The target was the transcriptional regulator np20 from a Magnetococcales bacterium, possibly just one domain of the full protein. Its binding site was largely helical, bordered by a loop and a short stretch of strands, and it mixed exposed tyrosines and methionines with charged side chains. The binder was a minibinder of 63 residues that approached this site with three helices. All structures and binding effects described here, however plausible, were computed rather than measured.

Target sequence: MQTGFLPFQHDHDRCKAGILGKADAICRQKKVRLTPQRREVLAILSGSHRCLGAYDILGQMNGRTGRRLAPMAVYRSLEFLMDMGLVHRVGIRNAYFACTHPGHDQRPQFWICRHCDCVVETESYAIANLLPQVAQDIGFNLETVNVELVGVCSDCKGEHS

Starting binder sequence: PQSKYRWMARQRRLDYQQLKDRYGPEYADRRFARDQQENREYFGSDPEARRELRRFNYYLRQQ

The predicted pose of the binder on its target:
């Protein structure tokens, strides 16, 4: 499993196949259909470790299929995939990223490089335990957590330092 | 229920704002008009899909 910004040993095709296989299982368990269009949106997102905007996804789908999809079709697919926990919206970028561990209810952190838009998803035990403890100390009933961290990855720092 | 169309309209507005910020209002307006035409062409032959497009457009105009 890729857990950092050192992806030279990472096999993108194997990671993509794992994500799509888990998506098929989750949709089957929830008795919903992962339509070919929904699956293709997920495939585009899972084949890249960059977060992608809706217009990027639209362009790639149209280039792959030779048909002209409309922006609303992409938003519909994204809404479904987010509802299933298969895709996360990266608010800082208004962009989307495929969940590397779909079906988990952990509190992931997204580490985003501002130069290349690469995203790494982590499930840090330290952060997962710290935030509920702080919430308890201030008397807050913590229900959801979304942690987005922006910086510069090692590859981009080497190119721009 | 109607919240998904509200969500989709919000995403469209966010994308428009990003295009406007990056390329200026004239480009963003032309892209917005093109997107509306593409939506109509893509969904135009299916009555149920056209109903969904009308719901989406309703929330898009709500700001």
């Amino acid at each position: 499993m890729q857990t950092g910004f050192l992806p030279f040993q990472h096999d993108h095709d194997r990671c993509k196949a794992g994500i799509l296989g888990k998506a098929d299982a989750i949709c089957r368990q929830k008795k919903v259909r992962l339509t070919p269009q929904r699956r293709e949106v997920l495939a585009i997102l899972s084949g890249s470790h960059r977060c992608l905007g809706a217009y990027d996804i639209l362009g790639q789908m149209n280039g792959r299929t030779g048909r002209r999809l409309a922006p609303m079709a992409v938003y519909r697919s994204l809404e479904f995939l987010m509802d299933m926990g298969l895709v996360h919206r990266v608010g800082i970028r208004n962009a989307y990223f495929a969940c590397t561990h779909p079906g988990h209810d952990q509190r992931p952190q997204f580490w985003i490089c501002r130069h290349c838009d690469c995203v790494v998803e982590t499930e840090s035990y330290a952060i997962a335990n710290l935030l509920p403890q702080v919430a308890q100390d201030i008397g807050f009933n913590l229900e959801t957590v979304n942690v987005e961290l922006v910086g510069v990855c090692s590859d981009c720092k080497g190119e721009h330092s | 229920p109607q919240s998904k169309y509200r969500w989709m309209a919000r995403q469209r507005r966010l994308d428009y704002q990003q295009l406007k910020d990056r390329y200026g209002p004239e480009y963003a307006d032309r892209r917005f008009a093109r997107d509306q035409q593409e939506n109509r062409e893509y969904f135009g032959s299916d009555p149920e899909a056209r109903r969904e497009l009308r719901r989406f457009n309703y929330y898009l105009r709500q700001q």

Each trial altered the parent sequence, meaning the best design up to that point, and was judged against it.

The first trial made the substitution R31M in the binder's second helix, where Arg31 lay against the target's Tyr55. The variant was predicted to perform worse than the parent sequence. It could not be placed on the target with confidence, so its contacts were unknown. Methionine is long and flexible but uncharged, which suggested that the guanidinium group, a good partner for aromatic rings, had been contributing.

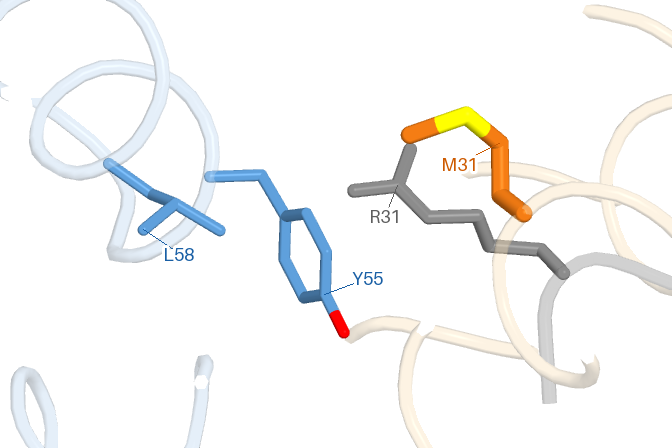
R31M is shown near the target's Tyr55 and Leu58, with the old side chain gray, the new one orange and target residues blue. Here and below, any dashes link polar atoms that lie close in one sampled model; the discussion ignores those that don't recur across predictions.

Q18E altered a first-helix glutamine that formed a hydrogen bond with the backbone of the target's Arg93. What this did to predicted binding was improve it, and the variant became the parent sequence. Glu18 bonded instead to the target's Asn94, whose amide can donate a hydrogen bond to a carboxylate, and this new pairing may explain the gain. Elsewhere, the binder's Met8 reached the target's Met72, while its Leu14 left Asn94 and its Arg34 came near the like-charged Arg68 of the target.

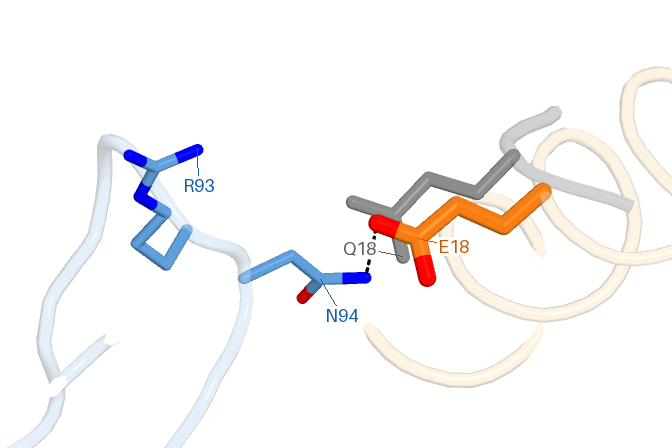
Q18E is shown with the target's Arg93 and Asn94.

W7F/G44S combined two substitutions. Trp7, in the first helix, rested on the target's Glu79, Met82 and Tyr96, whereas Gly44 sat in a binder loop with no lasting target contact. With both in place, engagement was predicted to be enhanced, and the pair was carried forward. Phe7 kept the tryptophan's partners, and Ser44 stayed clear of the target. The binder's Gln11 traded its packing on the target's Arg89 for packing on Tyr96 and a hydrogen bond to Asn94, and the binder's Lys4 came to lie against the target's Arg76. The smaller ring may have let the helix settle more closely, but neither substitution was tested alone, so neither could be given the credit.

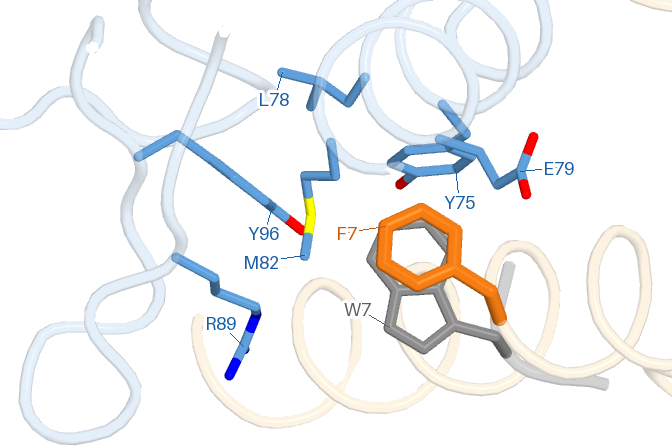
W7F is shown among the target's Tyr75, Leu78, Glu79, Met82, Arg89 and Tyr96.

E38H replaced a second-helix glutamate that formed a salt bridge with Arg68 in the target's loop. The computed effect on binding was strongly negative. His38 touched Arg68 and Ala70, but the salt bridge was gone, as was the contact between the binder's Lys4 and the target's Arg76. A mostly neutral imidazole was probably a poor exchange for a negative charge beside an arginine.

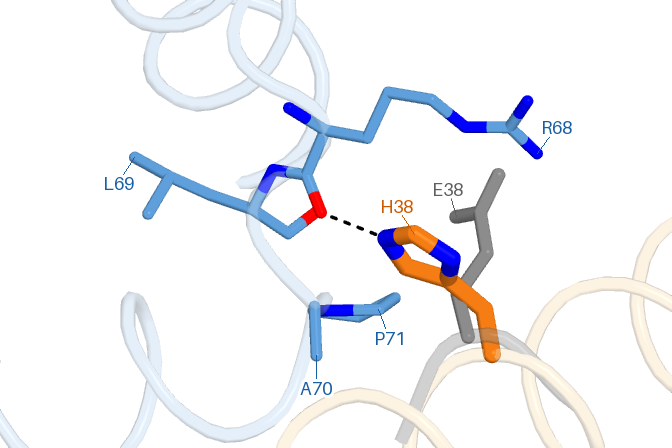
E38H is shown beside the target's Arg68, Leu69, Ala70 and Pro71.

R12F changed an arginine in the first helix that was hydrogen-bonded to the target's Tyr55 and lay along Tyr75. Predicted engagement faded sharply, and no reliable bound arrangement emerged. Phenylalanine can pack against a tyrosine but has no hydrogen-bond donor, so the loss of the arginine's polar end was a plausible cause.

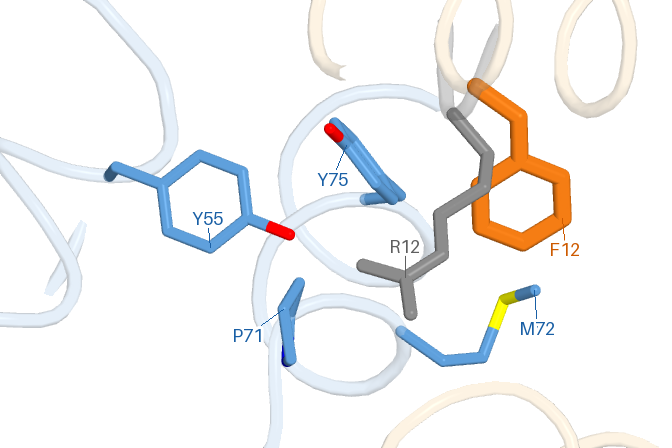
R12F is shown with the target's Tyr55, Pro71, Met72 and Tyr75.

E38Y returned to the binder glutamate that paired with the target's Arg68. In the prediction, this variant performed far worse than the parent sequence. Tyr38 leaned on Arg68 without an ionic bond, and the binder's Lys4 again lost the target's Arg76. Aromatic rings often associate with arginine, but here that apparently could not stand in for a carboxylate.

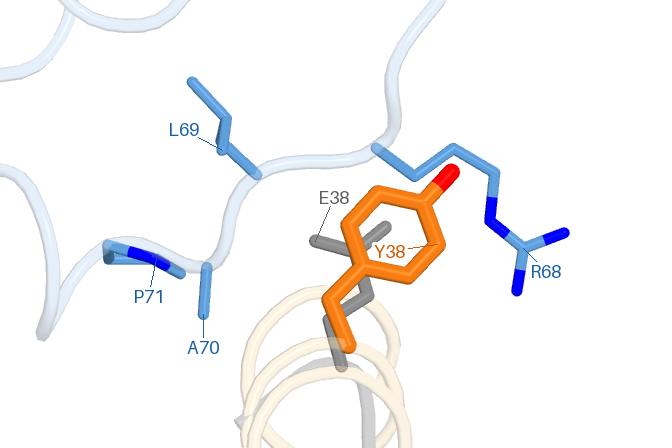
E38Y is shown next to the target loop at Arg68, Leu69 and Ala70.

K4F fell near the start of the first helix, where Lys4 lay across the target's Arg76 and Glu79. The substitution greatly reduced predicted binding and left the binder's position on the target uncertain. A flexible amine-tipped chain may have suited this charged surface, and Glu79 in particular, better than a rigid nonpolar ring.

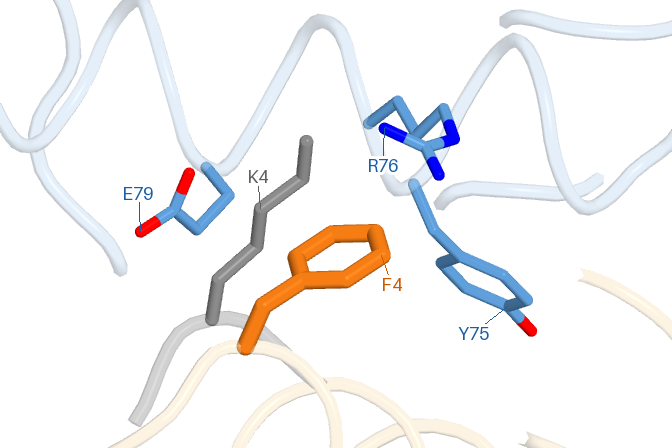
K4F is shown with the target's Tyr75, Arg76 and Glu79.

M8F replaced the first-helix methionine that nestled among the target's Met72, Tyr75 and Arg76. Once the binder took it on, its modelled engagement was severely impaired. Phe8 retained these neighbours and also reached Glu79, yet the binder's Lys4 parted from the target's Arg76 and its Phe43 from Ala73. Methionine can bend to fit a crowded space, whereas the ring probably pushed the surrounding surfaces apart.

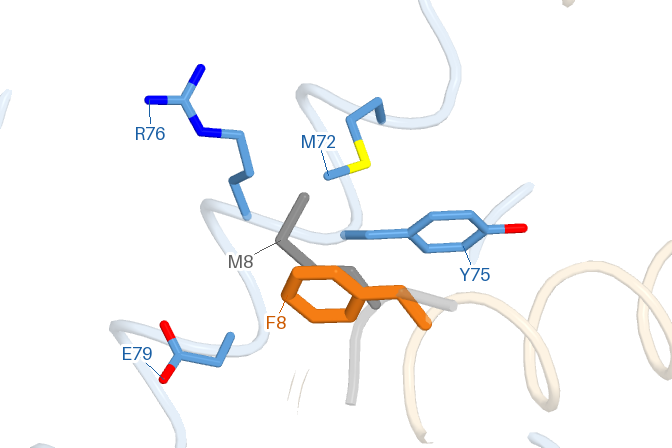
M8F is shown among the target's Met72, Tyr75, Arg76 and Glu79.

M8Y put a tyrosine in place of the same methionine, amid the target's Met72, Tyr75 and Arg76. Its predicted effect was negative, though less so than that of phenylalanine. Tyr8 touched the same residues as Phe8, and the binder's Lys4 again lost Arg76, but its Phe43 stayed on the target's Ala73. Both rings seemed too bulky for the position, although the hydroxyl may have been easier to accommodate near charged neighbours.

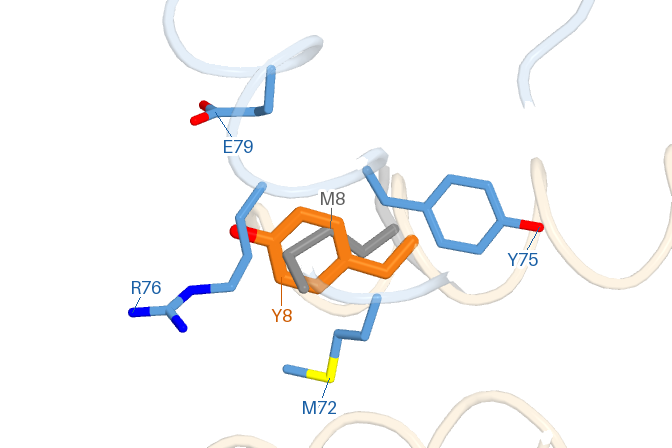
M8Y is shown with the target's Met72, Tyr75, Arg76 and Glu79.

K4H/L19I altered both ends of the first helix's binding face, where Lys4 met the target's Arg76 and Glu79 and Leu19 met Tyr55. Engagement was predicted to fade markedly. His4 touched only Glu79, Ile19 remained on Tyr55, and the binder's Gln11 shifted its packing from the target's Tyr96 back to Arg89. Losing the lysine's reach and charge would fit the K4F result, but the β-branched isoleucine, which favors helices less than leucine does, could also have been responsible.

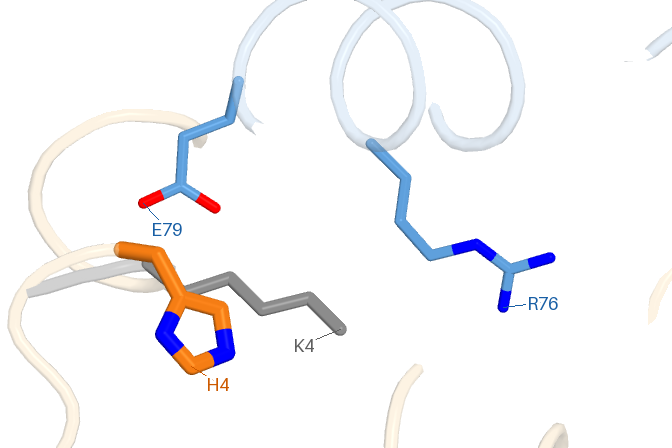
K4H is shown with the target's Arg76 and Glu79.

R31G removed the binder side chain that lay against the target's Tyr55 from the second helix. The variant was computed to perform far worse than the parent sequence, and its placement was too uncertain to reveal contacts. Glycine offers nothing to pack with and tends to loosen helices, which may be why it cost more than methionine had in the starting design.

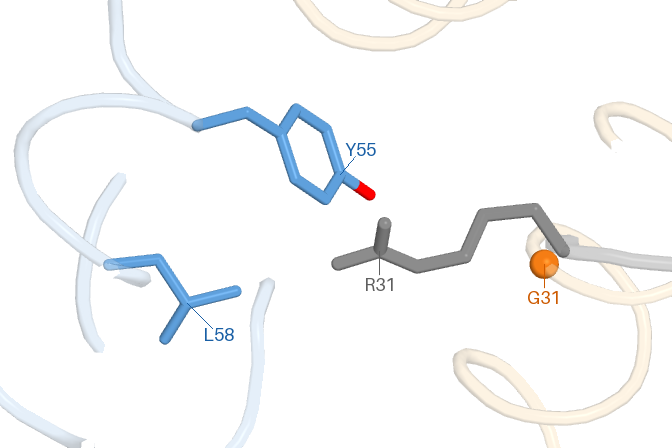
R31G is shown near the target's Tyr55 and Leu58.

F56Y added a hydroxyl to a phenylalanine in the third helix, which in the parent sequence touched the target's Met72 and Tyr75. This improved predicted binding, and the variant became the new parent sequence. Tyr56 stayed on Met72, no longer touched Tyr75 and formed no hydrogen bond to the target. The contacts did not explain the gain.

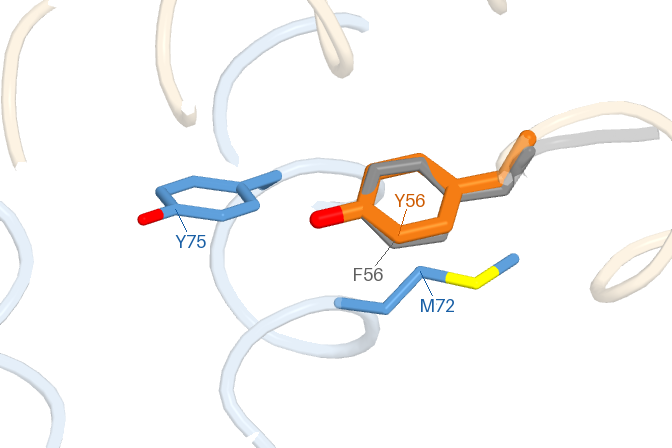
F56Y is shown with the target's Met72 and Tyr75.

R12F was then tried in this new background, where the binder's Arg12 formed hydrogen bonds to both Tyr55 and Tyr75 of the target and packed along the latter. Engagement was predicted to be badly impaired. This time the complex could be modelled, and Phe12 lay on Tyr75 with neither hydrogen bond. An unfavorable approach of the binder's Arg10 to the target's Arg89 also disappeared, evidently without making up the loss. The arginine's value seemed to lie in linking the tyrosines through polar bonds.

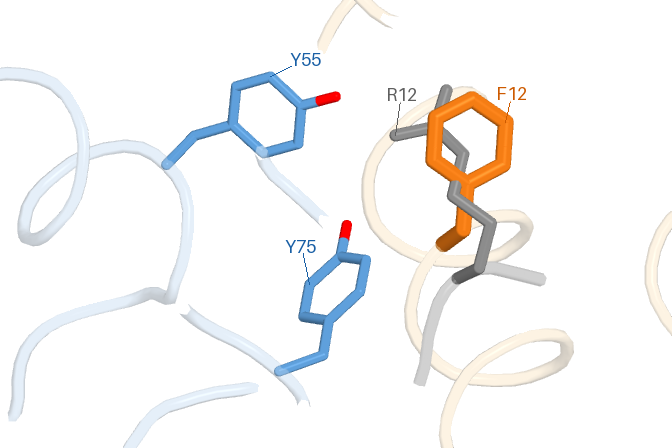
R12F is shown with the target's Tyr55 and Tyr75.

E38H was likewise revisited, with the binder's Glu38 still in its salt bridge to the target's Arg68. The predicted effect was negative, though milder than before. His38 now formed a hydrogen bond to the backbone of Arg68 and packed against Arg68, Leu69 and Ala70. This closer fit to the loop may have repaid part of the cost of losing the charge pair.

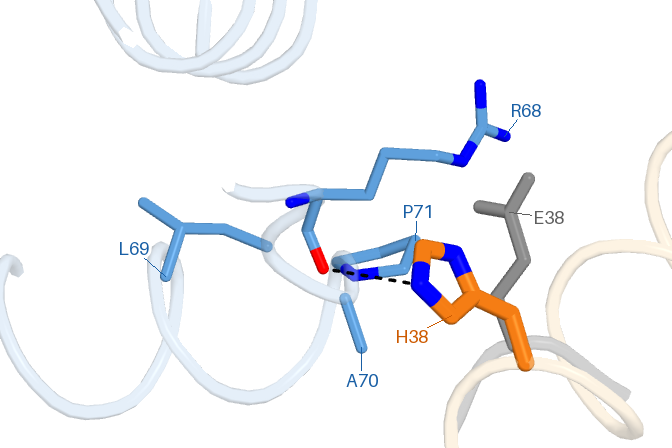
E38H is shown against the target's Arg68, Leu69, Ala70 and Pro71.

R12L placed an aliphatic side chain where the binder's arginine linked the target's Tyr55 and Tyr75. Computed engagement faded steeply, and no dependable model of the complex resulted. Leucine is smaller than phenylalanine and well suited to helices, so the missing polar group, rather than ring bulk, looked like the shared problem.

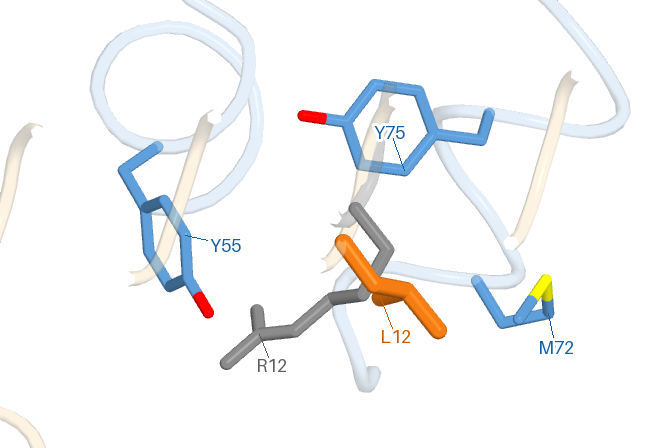
R12L is shown with the target's Tyr55, Met72 and Tyr75.

R12F/E38H replaced both the arginine bonded to the target's Tyr55 and Tyr75 and the glutamate paired with its Arg68. The variant was predicted to perform far worse than the parent sequence. Phe12 rested on Pro71 and Tyr75, and His38 touched Arg68 and bonded to its backbone. The binder's Glu18 gained packing on Asn94 and its Arg10 moved away from Arg89, but its Lys4 lost Arg76 and its Asp15 no longer packed on Tyr75. Each substitution had been unfavorable alone, and their new contacts apparently could not replace the original polar bonds.

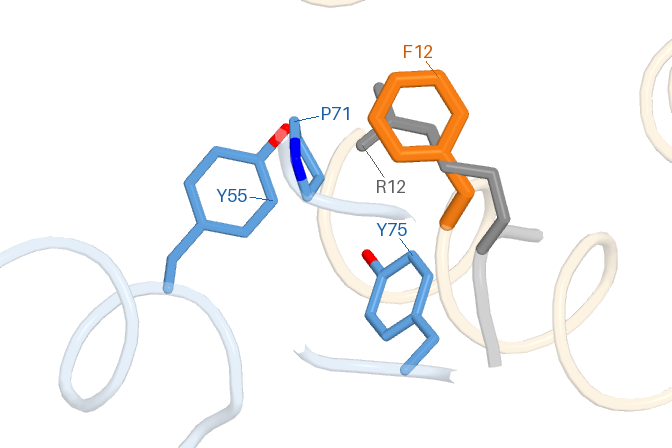
R12F, from the R12F/E38H variant, is shown with the target's Tyr55, Pro71 and Tyr75.

The best design overall carried W7F/Q18E/G44S/F56Y. It was predicted to bind far better than the starting design, and its interface was modelled with confidence.

Final binder sequence: PQSKYRFMARQRRLDYQELKDRYGPEYADRRFARDQQENREYFSSDPEARRELRRYNYYLRQQ

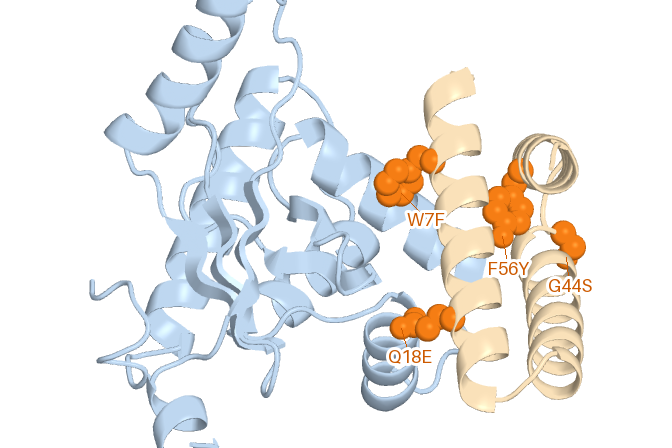
The whole final complex is shown with the target pale blue, the binder pale orange and the side chains that differ from the start as orange spheres.

Taken together, the predictions favored a binder that met this target's tyrosines and charges with polar side chains. The clearest preferences were for arginine at binder position 12, bonded to the target's Tyr55 and Tyr75, and for glutamate at 38, paired with Arg68. Long basic side chains were also favored at 31, against Tyr55, and at 4, across Arg76 and Glu79, while glutamate at 18 suited Asn94. For packing, the predictions preferred a flexible methionine at 8 and a tyrosine at 56, both on the target's Met72. Phenylalanine at 7 fitted against Leu78, Glu79, Met82 and Tyr96, though its benefit was seen only together with serine at 44. The binder's Gln11, Asp15, Asp35, Asn39, Tyr42, Phe43 and Glu52 also supported the modelled interface but were never varied. The changes to avoid, by these predictions, were rings at positions 4, 8, 12 and 38, and more generally the exchange of the charged side chains at 4, 12, 31 and 38 for neutral ones, even where the replacement touched more of the target.